# Mutating a nanobody against a Lacihabitans DUF4286 protein

The target was a DUF4286 family protein from Lacihabitans, possibly a single domain of it. Its site was mostly helical, mixing hydrophobic side chains with acidic and polar ones, and included a little loop and strand.

Target sequence: MLLENITFSVSKSNSAAFEAWIKGEIEDIRIWVEDIHSYKLLTEIDPESSNYSIQFTFSTKEQFDVFKQLHFDVLLSKAQNKFLGEILHFNTLLQKF

Starting binder, a 123-residue nanobody: QVQLQESGGGLVQAGDSLRLSCAASGRNLSLDIMGWFRQAPGKEREFVAASQRTEYYADSVKGRFTISRNNAKNTVYLQMNSLKPEDTAVYYCVAVIPGRRYGLLRGGMIIYWGQGTQVTVSS

Residues are numbered sequentially along each chain, not by an antibody scheme. All structures and binding effects were computed rather than measured. Each candidate was built on, and compared with, the baseline, meaning the best design up to that point.

## G99V+R100N+G108D

In the binder's CDR3 loop, G99 and R100 grazed target I31 and R30, respectively, while G108 made a backbone-to-backbone hydrogen bond with target V33. Predicted binding verdict for G99V+R100N+G108D: worsened.

The candidate could not be placed reliably and was dropped. An aspartate near target E34 may have been repelled, but the three mutations could not be judged separately.

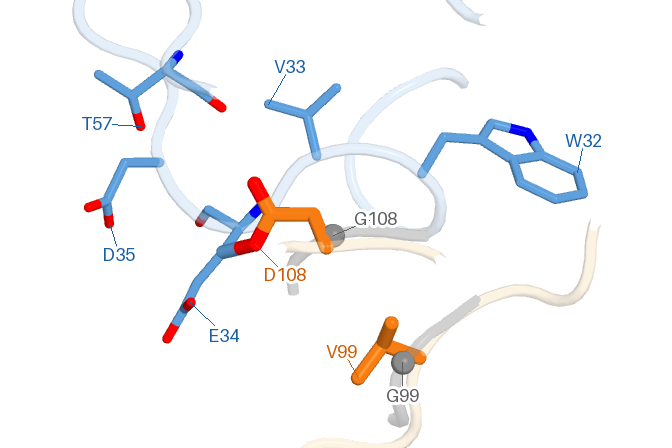
G108D and G99V near target W32, V33 and E34, with old side chains gray, new ones orange and target residues blue. In every panel, a dashed line is a polar contact in that particular model; the text goes by what most predictions agree on, which may be fewer bonds.

## I97L+R106K+G108R

Also in CDR3, I97 brushed target W32, R106 formed a salt bridge with target E34, and G108 bonded to V33. The I97L+R106K+G108R variant's predicted engagement remained about steady, so the baseline stayed.

L97 still brushed W32. K106 paired with target D35, R108 took over the E34 salt bridge, and binder G107 gained a backbone hydrogen bond to E34. These new interactions may simply have offset the lost ones.

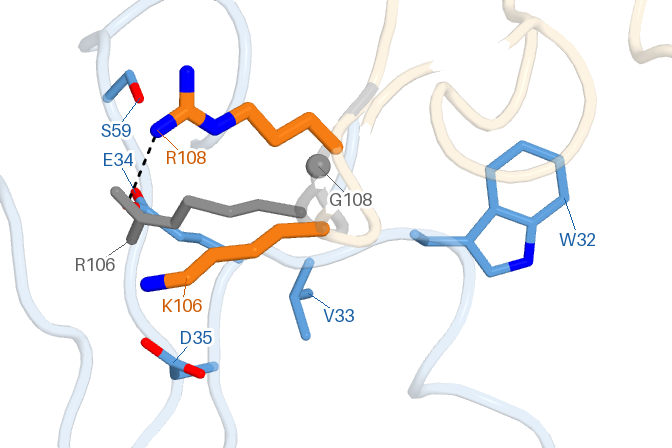
G108R and R106K beside target V33, E34 and D35.

## I33V+G107F+G108S

Binder I33, in CDR1, rested against target W32 and L70. G107 skimmed target I31, V33 and E34, next to G108's bond with V33. Together, I33V+G107F+G108S were predicted to compromise affinity.

No dependable pose emerged, and the candidate was discarded. Shortening a hydrophobic contact or replacing two flexible glycines could each have contributed.

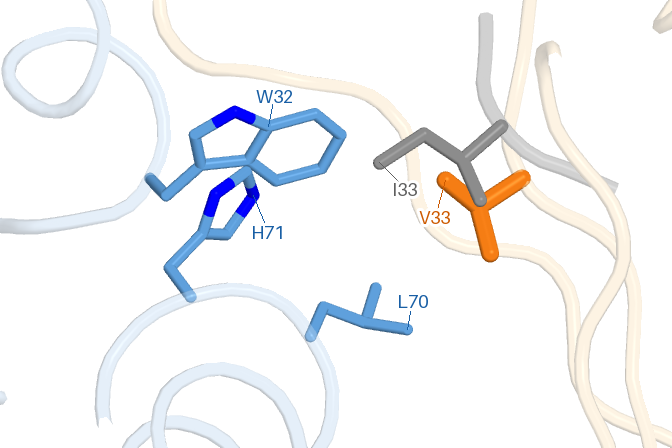
I33V with target W32, L70 and H71.

## M109R

M109, in CDR3, nestled among target W32, Q63, V66 and F67, and its backbone hydrogen-bonded to Q63. The computed verdict on M109R in the binder: greatly worsened.

The variant had no convincing placement, so methionine stayed. Its flexible, nonpolar side chain suited these largely hydrophobic surroundings, where arginine would probably have had to bury a charge without a partner.

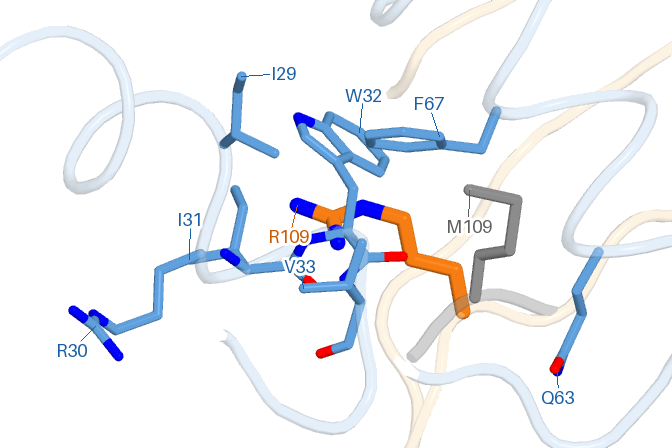
M109R laid onto the baseline's pose, near target W32, Q63 and F67.

## I111T

Binder I111, further along CDR3, lay against target E62, Q63 and V66. The I111T variant's modelled engagement faded sharply.

Its position on the target was uncertain, and it was set aside. Threonine is branched like isoleucine but smaller and polar, so it probably covered V66 and the carbon stretches of E62 and Q63 less well.

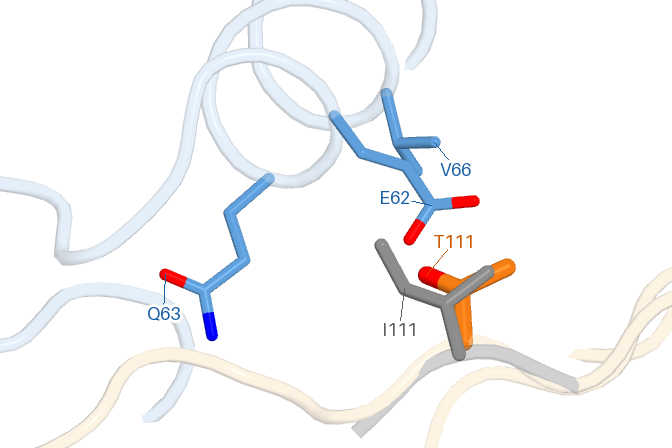
I111T superimposed on the baseline's pose, with target E62, Q63 and V66.

## I111V

Here the same isoleucine, touching target E62, Q63 and V66, lost one carbon but stayed nonpolar. The I111V mutation was predicted to compromise affinity, though less severely than threonine.

Again there was no reliable pose, and I111 was retained. Since valine and threonine are similar in size, the pair suggested that both reach and hydrophobicity mattered.

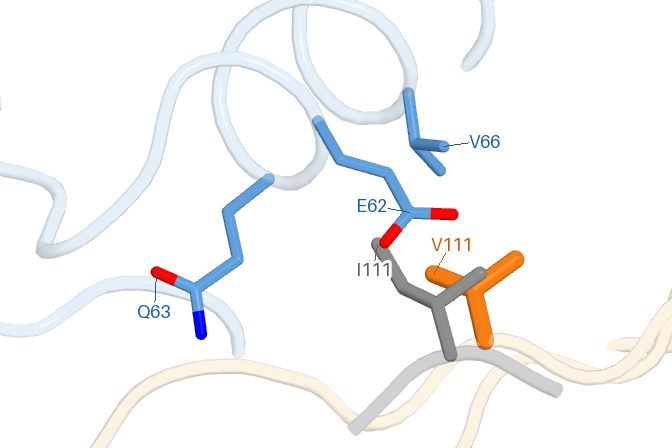
I111V facing target E62, Q63 and V66.

## Q52E+V96I+L105P

Q52, in CDR2, grazed target W32. In CDR3, V96 sat against target W32 and V66, while L105 had no lasting contact. Predicted verdict for Q52E+V96I+L105P: improved, making it the new baseline.

E52 brushed W32 and target H71, I96 kept both of valine's partners, and P105 stayed clear of the target. Binder R100 gained hydrogen bonds to the backbone of target R30, V33 and E34. Isoleucine may have filled space better, or proline may have steadied the loop, but no single mutation could be credited.

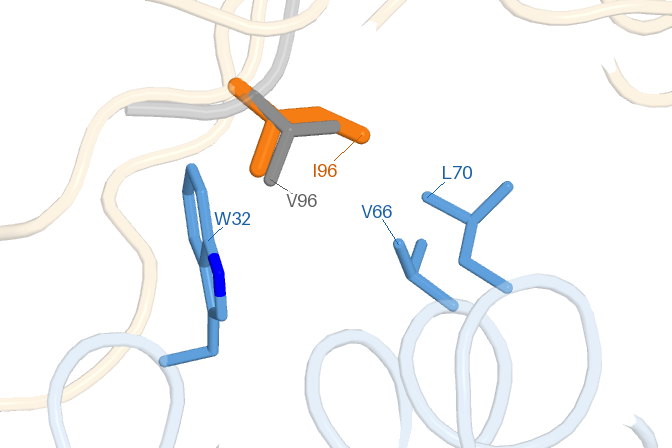
V96I among target W32, V66 and L70.

## R106K

In this baseline, binder R106 made only glancing contact with target E34. The R106K variant's computed engagement was essentially unchanged, and arginine was kept.

Lysine touched E34 just as lightly. With the positive charge preserved and no close fit to disturb, the two side chains seemed interchangeable.

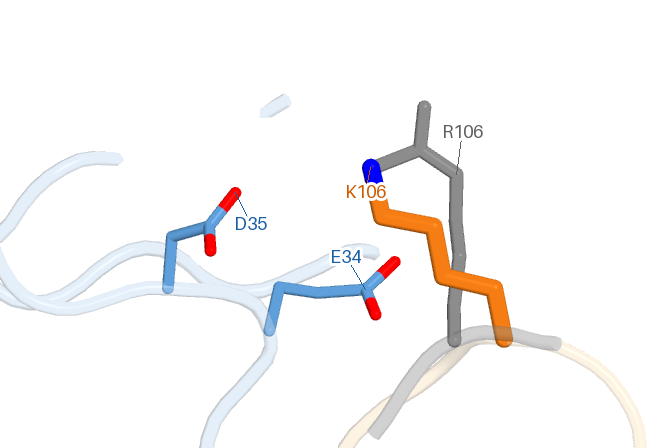
R106K near target E34 and D35.

## G107D+G108D+I111L

Binder G107 skimmed target V33 and E34, G108 bonded to the V33 backbone, and I111 lay on target E62, Q63 and V66. The G107D+G108D+I111L combination was predicted to compromise affinity severely.

It yielded no trustworthy pose and was dropped. Two aspartates near E34 and D35 plausibly brought repulsion, although leucine's different branching might also have spoiled the fit at 111.

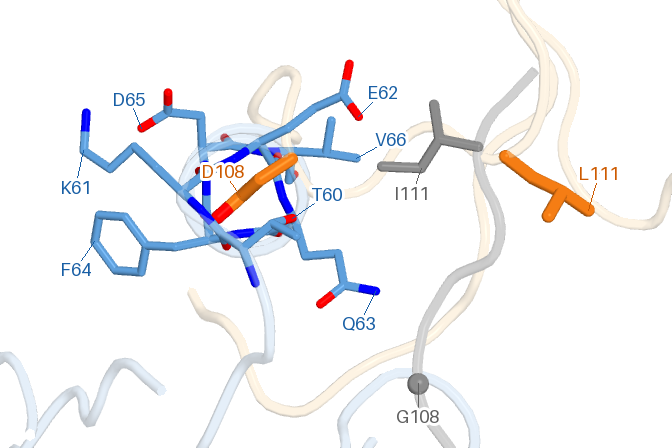
I111L and G108D laid onto the baseline's pose, with target E62, Q63 and V66 among the residues drawn.

## R101L+R106H+I111V

The CDR3 arginines R101 and R106 brushed target I31 and E34, respectively, while I111 contacted target E62, Q63 and V66. Modelled verdict for R101L+R106H+I111V: much worsened.

The binder found no secure placement, and the baseline stood. I111V had already been unfavorable alone. Removing two positive charges beside an acidic surface may have added to the cost.

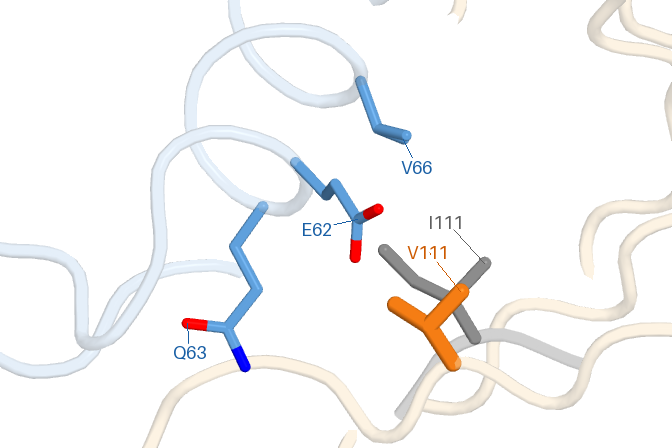
I111V alongside target E62, Q63 and V66.

## G107Y

Binder G107, having no side chain, only skimmed target V33 and E34. The G107Y variant's predicted engagement intensified, and it became the baseline.

Y107 settled against E34, and framework residue F37 gained contacts with target E62, D65 and V66. Meanwhile, binder I96 lost W32, and R100 lost its bonds to R30 and V33. The ring probably added useful contact surface, though the wider rearrangement may also have helped. Phenylalanine here had been tried only alongside I33V and G108S, so that earlier loss could not be pinned on an aromatic ring.

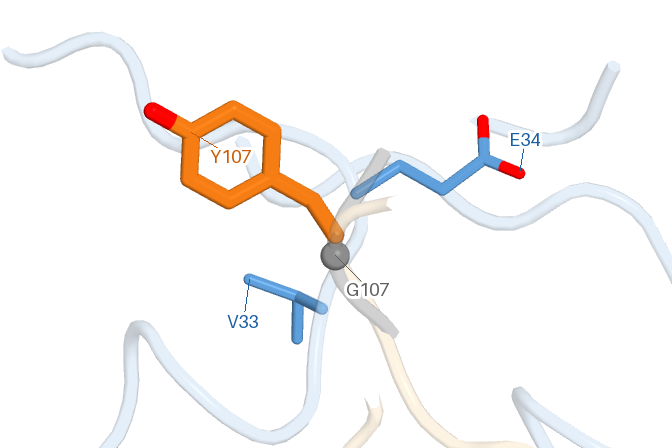
G107Y next to target V33 and E34.

## G108A

Binder G108, now following a tyrosine, still hydrogen-bonded backbone to backbone with target V33. The G108A mutation was predicted to compromise affinity heavily, and glycine stayed.

A108 pressed against V33 and E34, with its backbone bonding to E34 instead. Binder I96 regained W32 and R100 bonded to the E34 backbone, while F37 lost E62. The contacts did not explain so large a drop. Glycine's backbone freedom may have mattered, yet arginine had been tolerated here in a different loop context, perhaps compensated by its salt bridge.

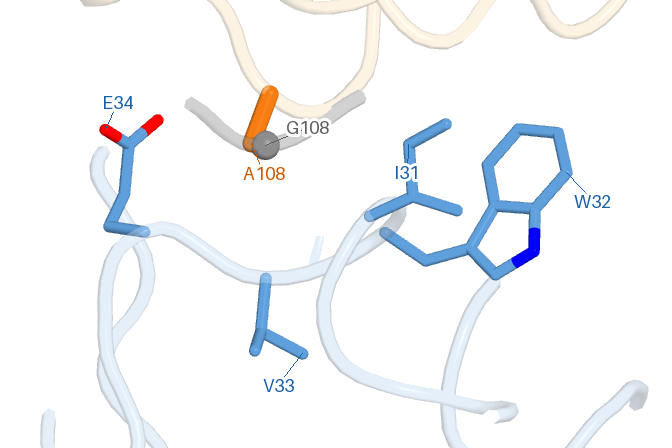
G108A with target I31, W32, V33 and E34.

## I33F

Binder I33 bridged target W32 and L70. The predicted verdict on I33F in the binder: greatly worsened, leaving the baseline in place.

F33 reached only L70. Binder F37 lost E62 and D65, and Y56 lost L70. In exchange, binder E52 met W32, and R45 and F47 formed backbone hydrogen bonds to target Q69. The ring was probably too bulky for isoleucine's place and shifted the binder across the site.

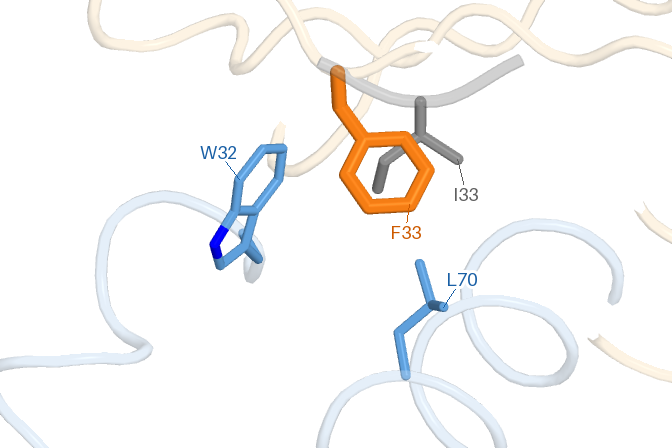
I33F beside target W32 and L70.

## L31I

Binder L31, in CDR1, had no persistent contact with the target. The L31I variant's computed engagement intensified, and it was adopted as the baseline.

The new isoleucine made no lasting contact either, so the interface offered no direct explanation. Branching closer to the backbone might have shaped CDR1 favorably around binder D32 and I33.

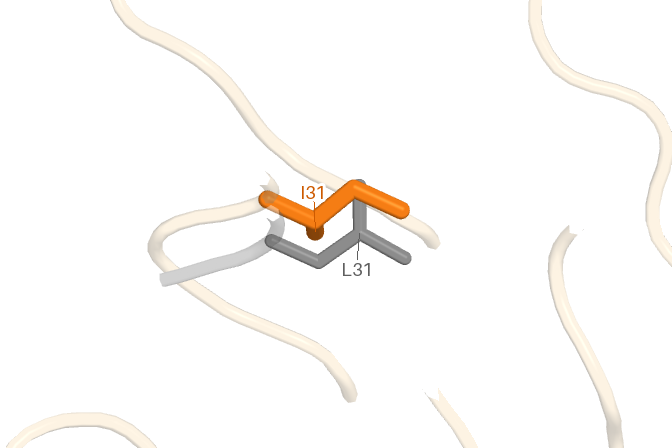
L31I in the binder, with no target residue close enough to be drawn.

## Y56A

Binder Y56, in CDR2, leaned on target Q69 and L70. The Y56A mutation was predicted to spare affinity, and the baseline kept its tyrosine.

A56 still met both residues. Binder E52 gained a hydrogen bond to target H71, while F47 lost L70. The tyrosine ring apparently contributed little, or the new bond made up for its removal.

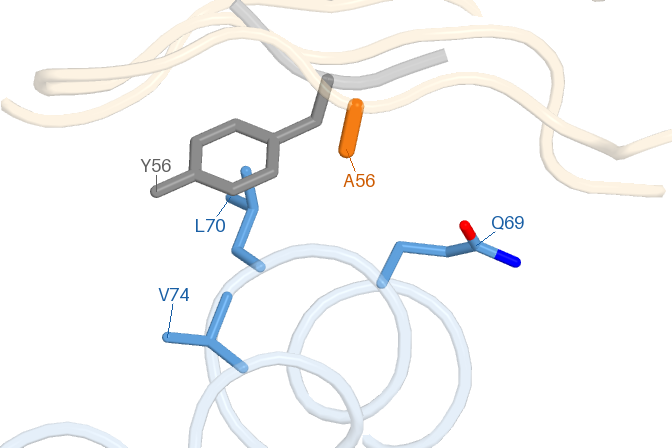
Y56A near target Q69, L70 and V74.

## P98Y

P98, in CDR3, sat against target I31 and W32. Computed verdict for P98Y in the binder: much worsened.

No credible pose was found, and proline was retained. Its compact ring both restrains the backbone and offers a nonpolar face, so tyrosine may have loosened the loop while crowding W32.

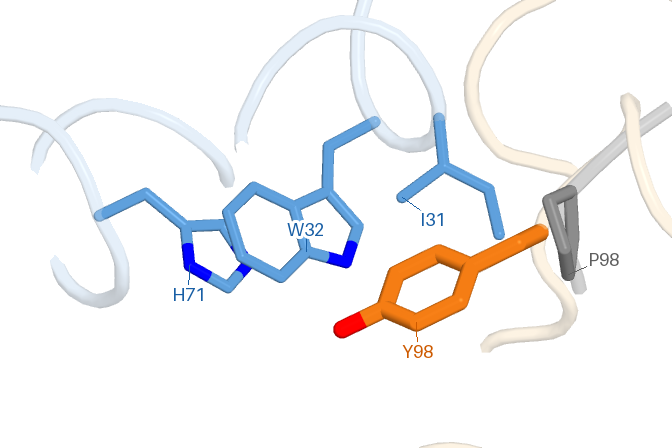
P98Y with target I31, W32 and H71.

## The resulting design

The overall best was the L31I candidate, carrying L31I+Q52E+V96I+L105P+G107Y. It was predicted to bind far better than the starting nanobody, with a confidently modelled interface.

Final sequence: QVQLQESGGGLVQAGDSLRLSCAASGRNLSIDIMGWFRQAPGKEREFVAASERTEYYADSVKGRFTISRNNAKNTVYLQMNSLKPEDTAVYYCVAIIPGRRYGLPRYGMIIYWGQGTQVTVSS

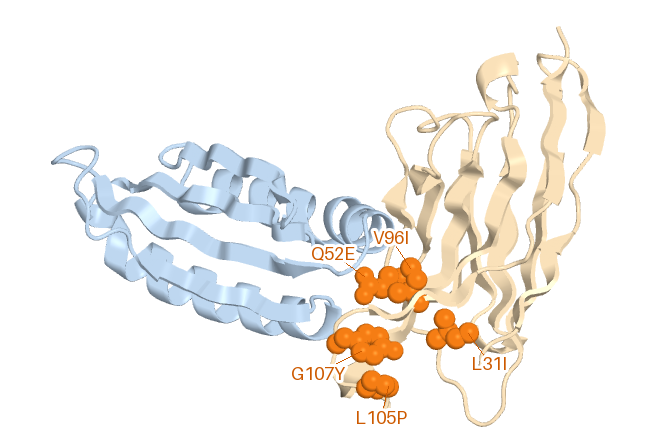
The final complex, with the target pale blue, the binder pale orange and side chains that differ from the start as orange spheres.

## What this target wants from a binder

The predictions favored closely fitted nonpolar side chains around target W32, V66 and L70 and along E62 and Q63. On the binder, that meant flexible methionine at 109, compact proline at 98, and isoleucine at 33 and 111. Binder D32, I96 and Y56, with framework residues F37, F47 and W113, completed the modelled interface, although the ring at 56 appeared dispensable.

Near target V33 and E34, the predictions favored tyrosine at binder 107 followed by glycine at 108, with arginine or lysine equally acceptable at 106. They also favored isoleucine at binder 31, away from the interface, and Q52E+V96I+L105P as a set.

The predictions argued against arginine at 109, smaller or polar residues at 111, aromatic bulk at 33 or 98, and alanine at 108. Aspartates at 107 and 108 also looked best avoided, though they were only tried alongside other mutations.